# A nanobody on the mixed face of an NTF2-like protein

## The site and the starting interface

This site asks one small binding surface to do two jobs. Part of it is greasy and aromatic and rewards side chains that can be buried; around that lies a polar rim of amides, hydroxyls and one acid, where a buried group without a partner costs energy. A binder has to fill the first without neglecting the second.

The target is a nuclear transport factor 2 (NTF2) family protein from Alteromonadales, and the binder is a nanobody.

Target sequence: MLNRFRSVLFVLCLWPLAFVQAADNSNHEQRVHDYIAAFNARDVDAMMSMVTDDVQWLTVSGTTVVTETNSKAQLRQGMASYFNSCTTCKSSLEHVFSTEGRVSALEVARYETANGPQAQRSVSVYEFSGNLIKRVYYFAAEQ

Starting nanobody: QVQLVESGGGLVQPGRSLRLSCAASGYSSIFFLKAWYRQAPGKQRELVASILGRFYEEYADSVKGRFTISRDNGKNTVYLQMNSLKPEDTAVYYCNVDKGKYWGQGTQVTVSS

A model of the two together, with the target as the first chain:
């Protein structure tokens, strides 16, 4: 008489789903960090490799939205001019968080002037199409 | 290609104000350094004021507190508000975009009684 009880182990998988959900957003956050690193290295080619062909860079003030670039070609030209004009400009990210299609940050621009170093803090929002930045909103500076 | 057209120059008495405008055509955005220069007879062209992005403004010492550079990116226009004008401010004023790359034709400002 062979009596073998096979225990069926029901492993509850509820805990792993929470950790998987949190990890899904980290790729886009790293993409924005890499984009800022390329900006700080003044590497226009690297920056352009991280954006869509139809990338938009937008400024927002109150209810007014201004399209500053409407293509990769315009953004390339703008970044080249910006770096030629501001040799000390750097950017850093604070309070970074992500959602399904967006990375939001408090972006700090730093630069030198005749009156000494300056810093400006602005909310920035990066929208993605796949792994490429499709749109950036840059909000009015805060204290 | 960026084309620039200045306006708002004229003859004014000392102590008065003028507002210069520079309308840009073609691609010109917040990423381009925008500036006003001036050239008096027999003098070199000198920087008066510049603006880059939302934050960066510089002024010549001779105009600090009297002149204000500003822009309206929705209209692709740069302004120079010139207050408390002096005879020494008499010059042709030039709009410049992209650190010397694009220039307007200039507008004459004459301050005399």

Residues are numbered sequentially along each chain, not by an antibody scheme. The structures and the rankings are both computed: a variant's change in binding is read from how a structure prediction model scores its interface, and nothing here is measured.

On the target, Trp57, Leu75, Met79, Tyr82, Tyr111 and Tyr138 supply the greasy part, while Glu68, Gln74, Gln77, Ser81, Asn84 and Ser85 supply much of the polar part. The nanobody's CDR1 and CDR2 cover most of this, and CDR3 adds a few polar contacts. Each step below changes the baseline, the best-ranked design so far.

## CDR1 and its CDR3 neighbour

The first step is Y27R, in CDR1. The side chain of Tyr27 hydrogen-bonds to the target's backbone at Glu68 and Gln74 and lies against Gln74 and Gln77. The mutation ranks far worse, and the baseline stays. The model no longer places the nanobody with confidence, so there are no new contacts to interpret. Losing the aromatic ring is a plausible cause, and arginine's charge near Glu68 evidently does not make up for it.

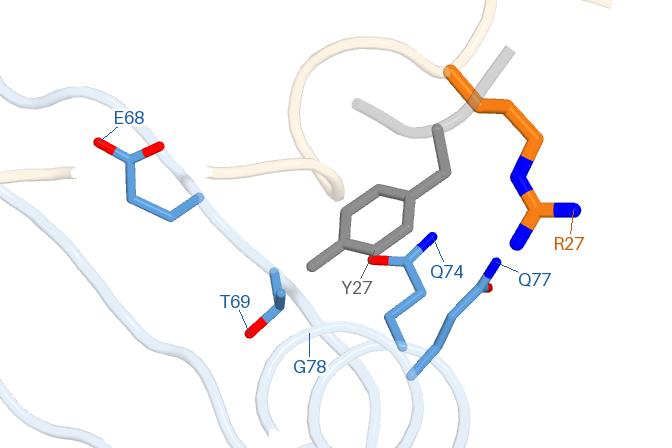
Close-up of Y27R, with the old side chain in gray, the new one in orange and target residues including Glu68, Gln74 and Gln77 in blue. In every panel, a dashed line is a polar contact in that particular model; the text goes by what most predictions agree on, which may be fewer bonds.

The next step joins S29G + D98S. In CDR1, Ser29 sits against the target's Glu68; in CDR3, Asp98 hydrogen-bonds to Ser81. The pair is strongly disfavored by the calculation and is dropped. Gly29 has no steady contact and Ser98 only grazes Ser81, while Tyr27 loses its bond to the Gln74 backbone and framework Asn73 its bond to Glu68. The lost polar contacts probably matter, but the pair cannot be split into separate effects.

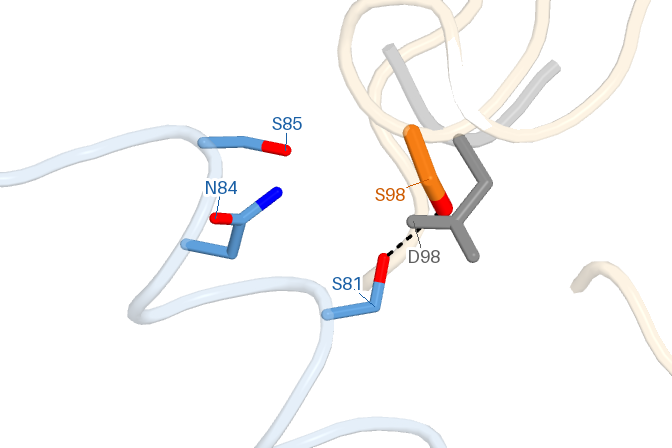
Close-up of D98S, with the target's Ser81, Asn84 and Ser85.

F31H + R54I follows. Phe31 is the most buried CDR1 side chain, touching the target's Trp57, Thr69, Leu75, Gly78, Met79 and Tyr82, whereas Arg54 in CDR2 makes only slight contact with Thr59, Ala140 and Ala141. A large predicted loss results, and the baseline is kept. The nanobody adopts a different pose: His31 hydrogen-bonds to Tyr82, Gln120 and Tyr138, and Ile54 reaches Trp57 and Tyr82. Swapping a greasy ring for a more polar one may unsettle the original pose, though either mutation could be responsible.

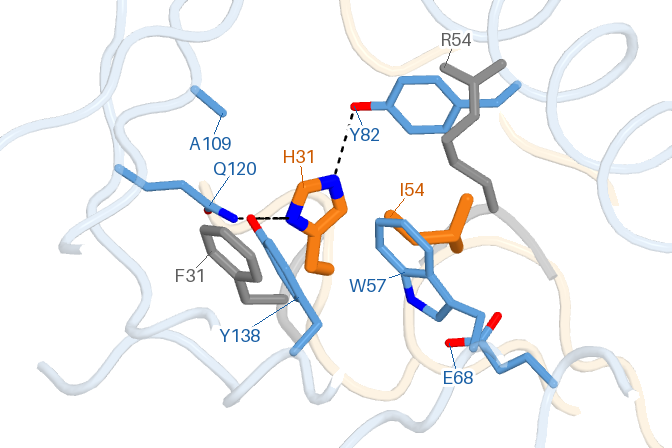
Close-up of F31H + R54I, the old binder laid onto the new pose, with target residues including Trp57, Tyr82, Gln120 and Tyr138.

## CDR2 against the strands

F55L changes a CDR2 phenylalanine that rests on the target's Tyr111, Gln120 and Ala141. It ranks better and becomes the new baseline. Leu55 contacts Tyr82 and Tyr111, and its backbone hydrogen-bonds to Tyr111 and Gln120; the backbone of Arg54 also bonds to Gln120. A smaller side chain may let the loop settle better against this strand.

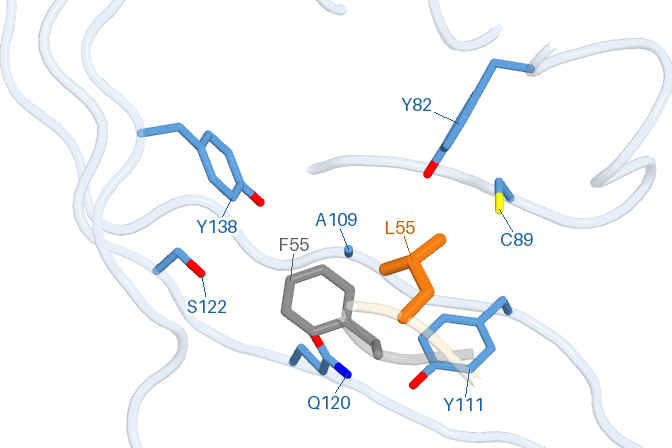
Close-up of F55L, with target residues including Tyr82, Tyr111, Gln120 and Tyr138.

## The CDR1 aromatics and their neighbours

F31N + L33F returns to CDR1, with Phe31 still in its greasy surroundings and Leu33 against the target's Ser85. Together these mutations are predicted to be severely damaging, so the baseline is unchanged. The pose shifts, Asn31 keeps only a glancing contact with Ser81, and Phe33 still meets Ser85. Asparagine is too polar to replace what Phe31 buried, which is the likelier problem, though Phe33 is not cleared.

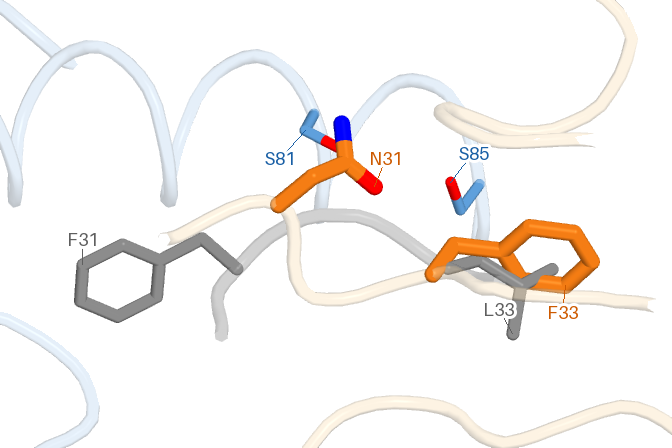
Close-up of F31N + L33F, the old binder laid onto the new pose, with the target's Ser81 and Ser85.

In F31I + L55Q, the same Phe31 changes along with Leu55, which touches Tyr82 and Tyr111. This double mutant ranks far lower and is set aside. Ile31 keeps Trp57 and Gly78 but loses Thr69, Leu75, Met79 and Tyr82, and Gln55 has only weak contact with Tyr111 and Ala141. Isoleucine is greasy but smaller than phenylalanine and not aromatic, which may leave the site underfilled; the share due to Gln55 is unknown.

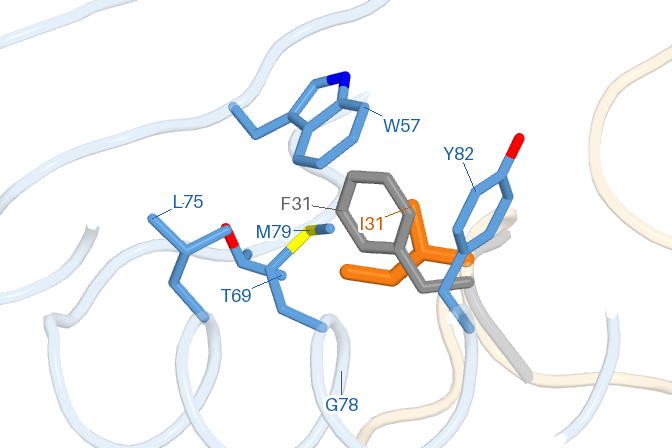
Close-up of F31I, with target residues including Trp57, Leu75, Met79 and Tyr82.

F32W enlarges the neighbouring ring, which lies against the target's Gln77 and Ser81. The calculation disfavors it, and the baseline stands. Trp32 keeps Gln77 but not Ser81, Tyr27 loses its contacts with Gln74 and Gln77, and the Ile30 backbone loses its hydrogen bond to Glu68. The larger ring may simply crowd this spot.

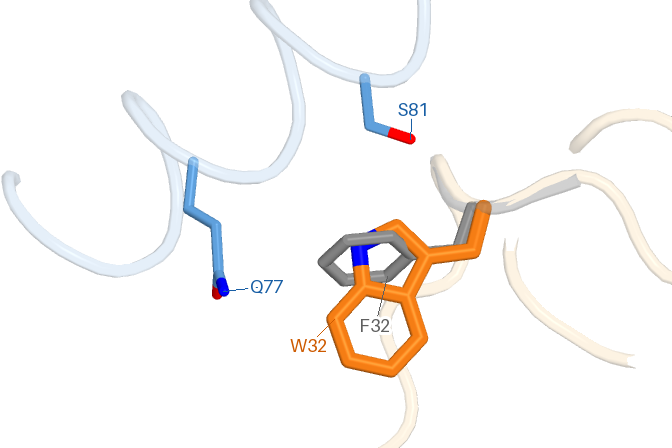
Close-up of F32W, with the target's Gln77 and Ser81.

F32L goes the other way in size at the same position. It too ranks worse and is not carried forward. Leu32 keeps only a faint contact with Ser81, even as framework Arg71 gains a salt bridge with Glu68. Leucine is smaller and lacks the flat ring, so it probably covers these polar residues less well.

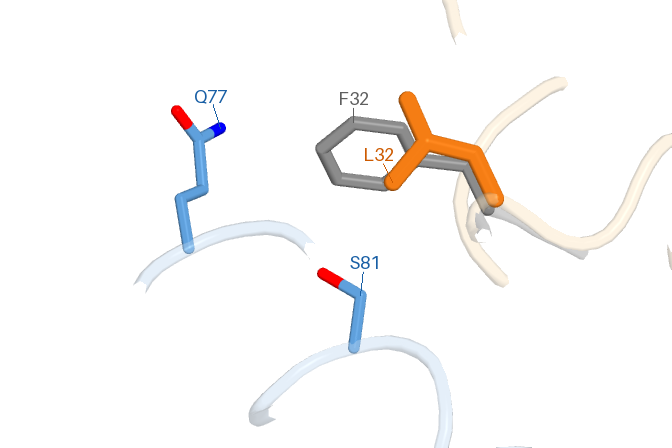
Close-up of F32L, with the target's Gln77 and Ser81.

I30P alters the residue whose backbone hydrogen-bonds to Glu68 and whose side chain rests on it. A large predicted loss follows, and the baseline holds. Pro30 touches Glu68 and Thr69 without that backbone bond, and Tyr27 again loses Gln74 and Gln77, although Arg54 and Arg71 gain polar contacts. Proline's rigid backbone may not suit the shape CDR1 needs.

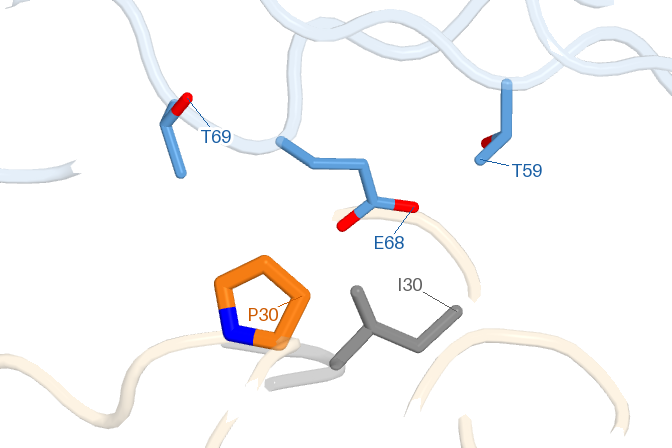
Close-up of I30P, with the target's Thr59, Glu68 and Thr69.

## The tip of CDR2

R54L + Y56E changes the residues on either side of Leu55. The backbone of Arg54 hydrogen-bonds to Gln120, and Tyr56 lies against Tyr111. The pair brings a predicted gain and is the new baseline. Leu54 keeps the backbone bond and adds contact with Tyr138; Glu56 trades ring contact for a backbone hydrogen bond to Tyr111. The Ile30 backbone bond to Glu68 disappears here too, so its loss need not be harmful by itself. Leucine beside a tyrosine is a sensible greasy match, but the gain belongs to the pair.

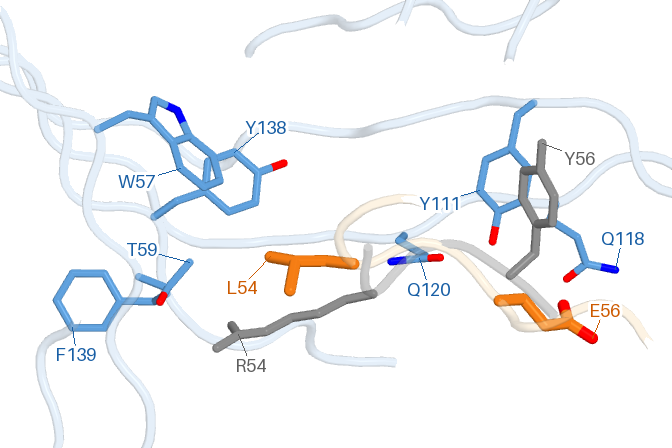
Close-up of R54L + Y56E, with target residues including Tyr111, Gln120 and Tyr138.

L54Y tests a large aromatic at the new Leu54. The ranking is essentially level, so the baseline stays. Tyr54 spreads over Thr59, Gln120, Tyr138, Ala140 and Ala141 but gives up the backbone bond to Gln120. Wider contact and the lost bond may roughly cancel.

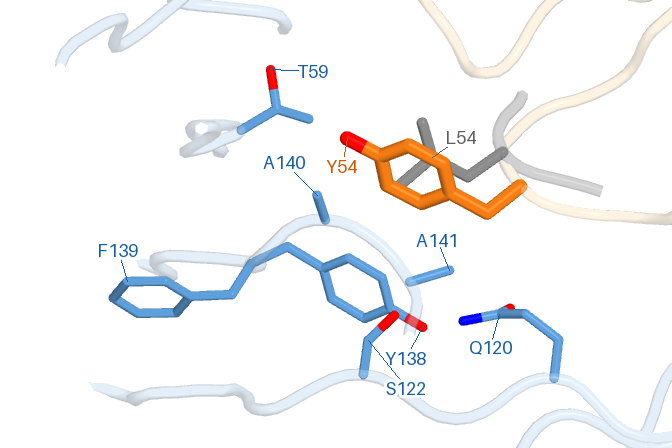
Close-up of L54Y, with target residues including Thr59, Gln120, Tyr138 and Ala141.

S29R + E56D pairs a CDR1 residue now only skimming Thr69 and Gly78 with Glu56, whose backbone bonds to Tyr111. The result ranks far below the baseline, which remains. Arg29 forms a salt bridge with Glu68, and the Asp56 backbone bonds to both Tyr111 and Gln120, but Tyr27 loses its bond to the Glu68 backbone and its contact with Gln74. Those losses may contribute, yet the contacts do not fully explain so large a drop.

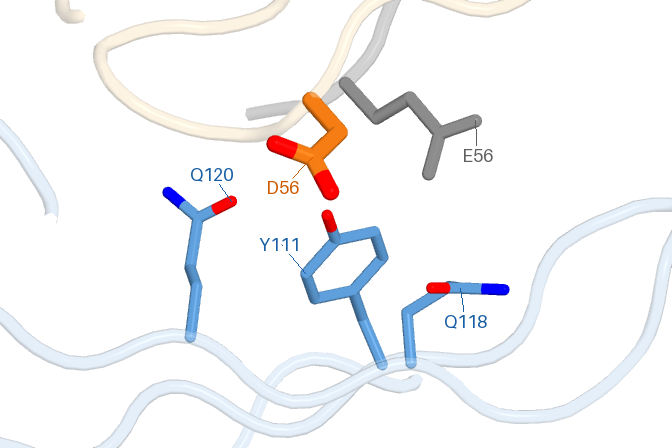
Close-up of E56D, with the target's Tyr111, Gln118 and Gln120.

L54F places a ring without a hydroxyl at position 54. It is predicted to be tolerated, neither better nor worse, and is not adopted. Phe54 covers Thr59, Tyr138, Ala140 and Ala141, again without the backbone bond to Gln120. As with tyrosine, added ring contact seems to offset what is lost.

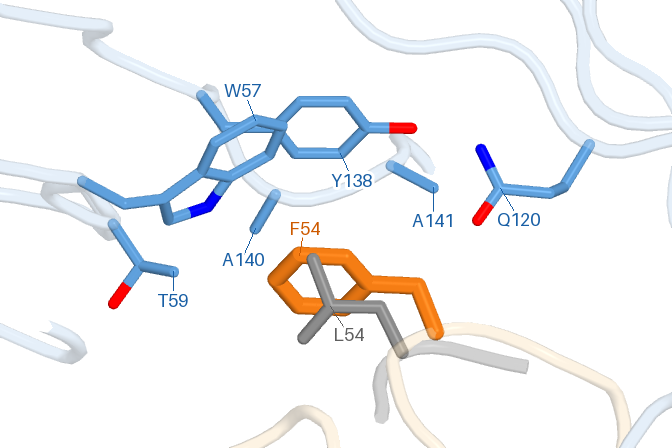
Close-up of L54F, with target residues including Trp57, Thr59, Gln120 and Tyr138.

## The CDR3 lysine

K99N shortens a lysine whose side chain hydrogen-bonds to the target's backbone at Asn84. The ranking hardly moves, and the baseline is retained. Asn99 merely brushes Asn84 and Ser85, which suggests that the lysine's bond adds little to the prediction.

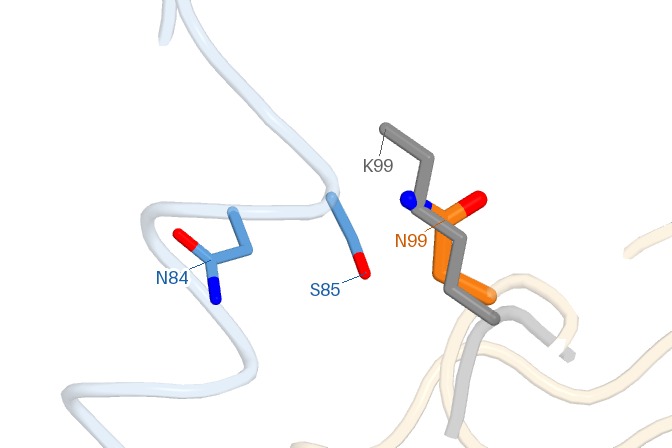
Close-up of K99N, with the target's Asn84 and Ser85.

K99S shortens the same lysine further. Again there is no clear change, and Lys99 stays. Ser99 hydrogen-bonds to Ser85 instead, so a small polar group appears to serve about as well.

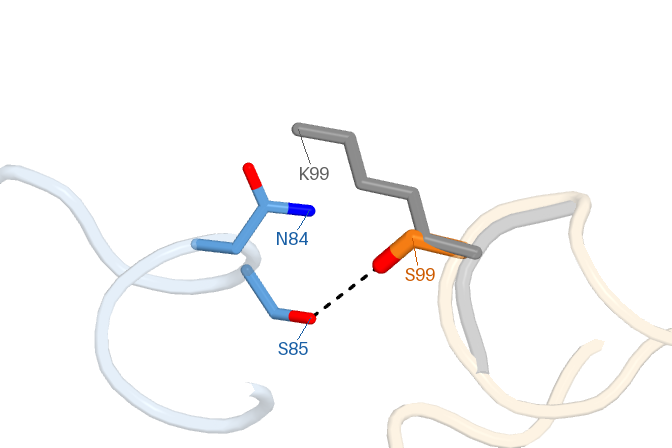
Close-up of K99S, with the target's Asn84 and Ser85.

## The CDR2 leucine by the cysteine loop

L52S replaces a leucine held against the target's Tyr82, Ser85 and Cys86. It is predicted to be highly damaging, and the baseline stays. The model gives no reliable placement, so contacts cannot be compared; serine is small and polar, and probably cannot supply the greasy contact.

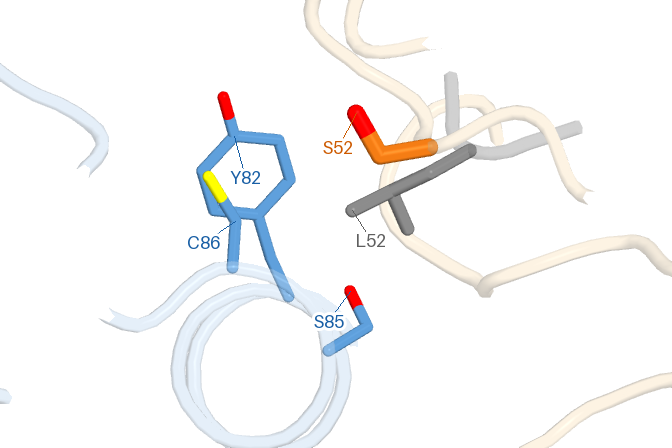
Close-up of L52S, with the target's Tyr82, Ser85 and Cys86.

L52F keeps the position greasy but makes it bulkier. It also ranks far worse and is rejected. Phe52 touches the same three residues, and CDR1 even gains contacts, so the contacts do not explain the loss. A ring may be too large for the space.

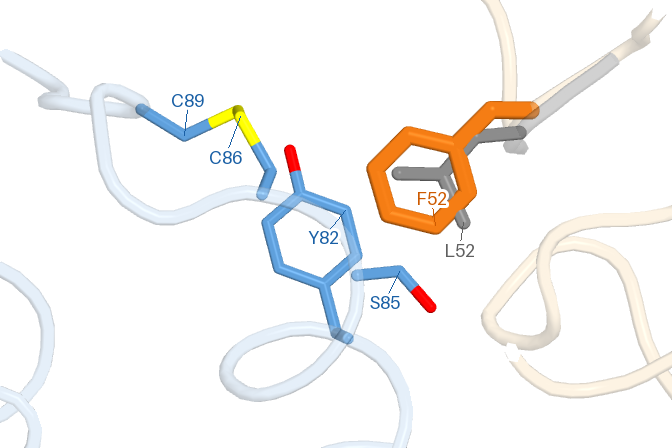
Close-up of L52F, with target residues including Tyr82, Ser85 and Cys86.

## The assembled interface

The best design overall carries F55L + R54L + Y56E, all in CDR2, and ranks far better than the starting nanobody in the calculation.

Final nanobody: QVQLVESGGGLVQPGRSLRLSCAASGYSSIFFLKAWYRQAPGKQRELVASILGLLEEEYADSVKGRFTISRDNGKNTVYLQMNSLKPEDTAVYYCNVDKGKYWGQGTQVTVSS

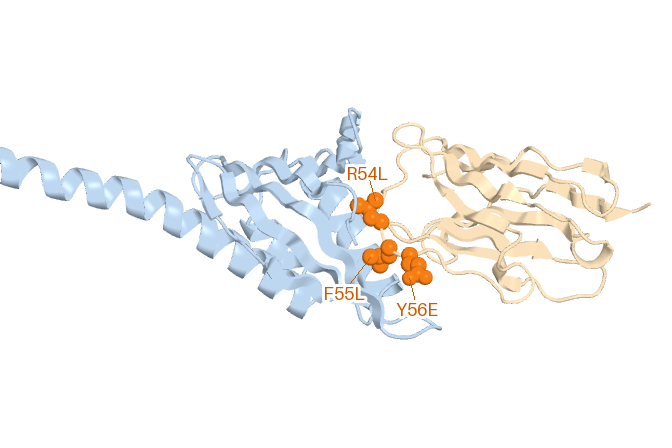
The whole final complex, target in pale blue and binder in pale orange, with the side chains that differ from the start as orange spheres.

## What this target wants from a binder

The predictions favor a greasy, well-fitted core. Phe31 sits among Trp57, Thr69, Gly78, Met79 and Tyr82, and histidine, asparagine and isoleucine there all accompany large losses, though always with a second mutation. Phe32 is clearer: tryptophan and leucine each rank worse alone, so phenylalanine's size and ring seem to suit Gln77 and Ser81. Leu52 is just as exacting, since both serine and phenylalanine fail badly in the calculation.

In CDR2, leucine is favored over phenylalanine at 55, and glutamine there appears only in a losing pair. Position 54 accepts leucine, tyrosine or phenylalanine about equally beside Tyr138. Glu56 arrives in a favorable pair, so its own value is unproven.

On the polar rim, the predictions favor keeping Tyr27 and avoiding proline at 30. Keeping Ser29 and Asp98 is the cautious choice, because changes there were tried only in pairs. Position 99 is the freest, with lysine, asparagine and serine ranking alike. The broader caution is that a new salt bridge or a longer list of contacts does not ensure a better prediction: fit matters too.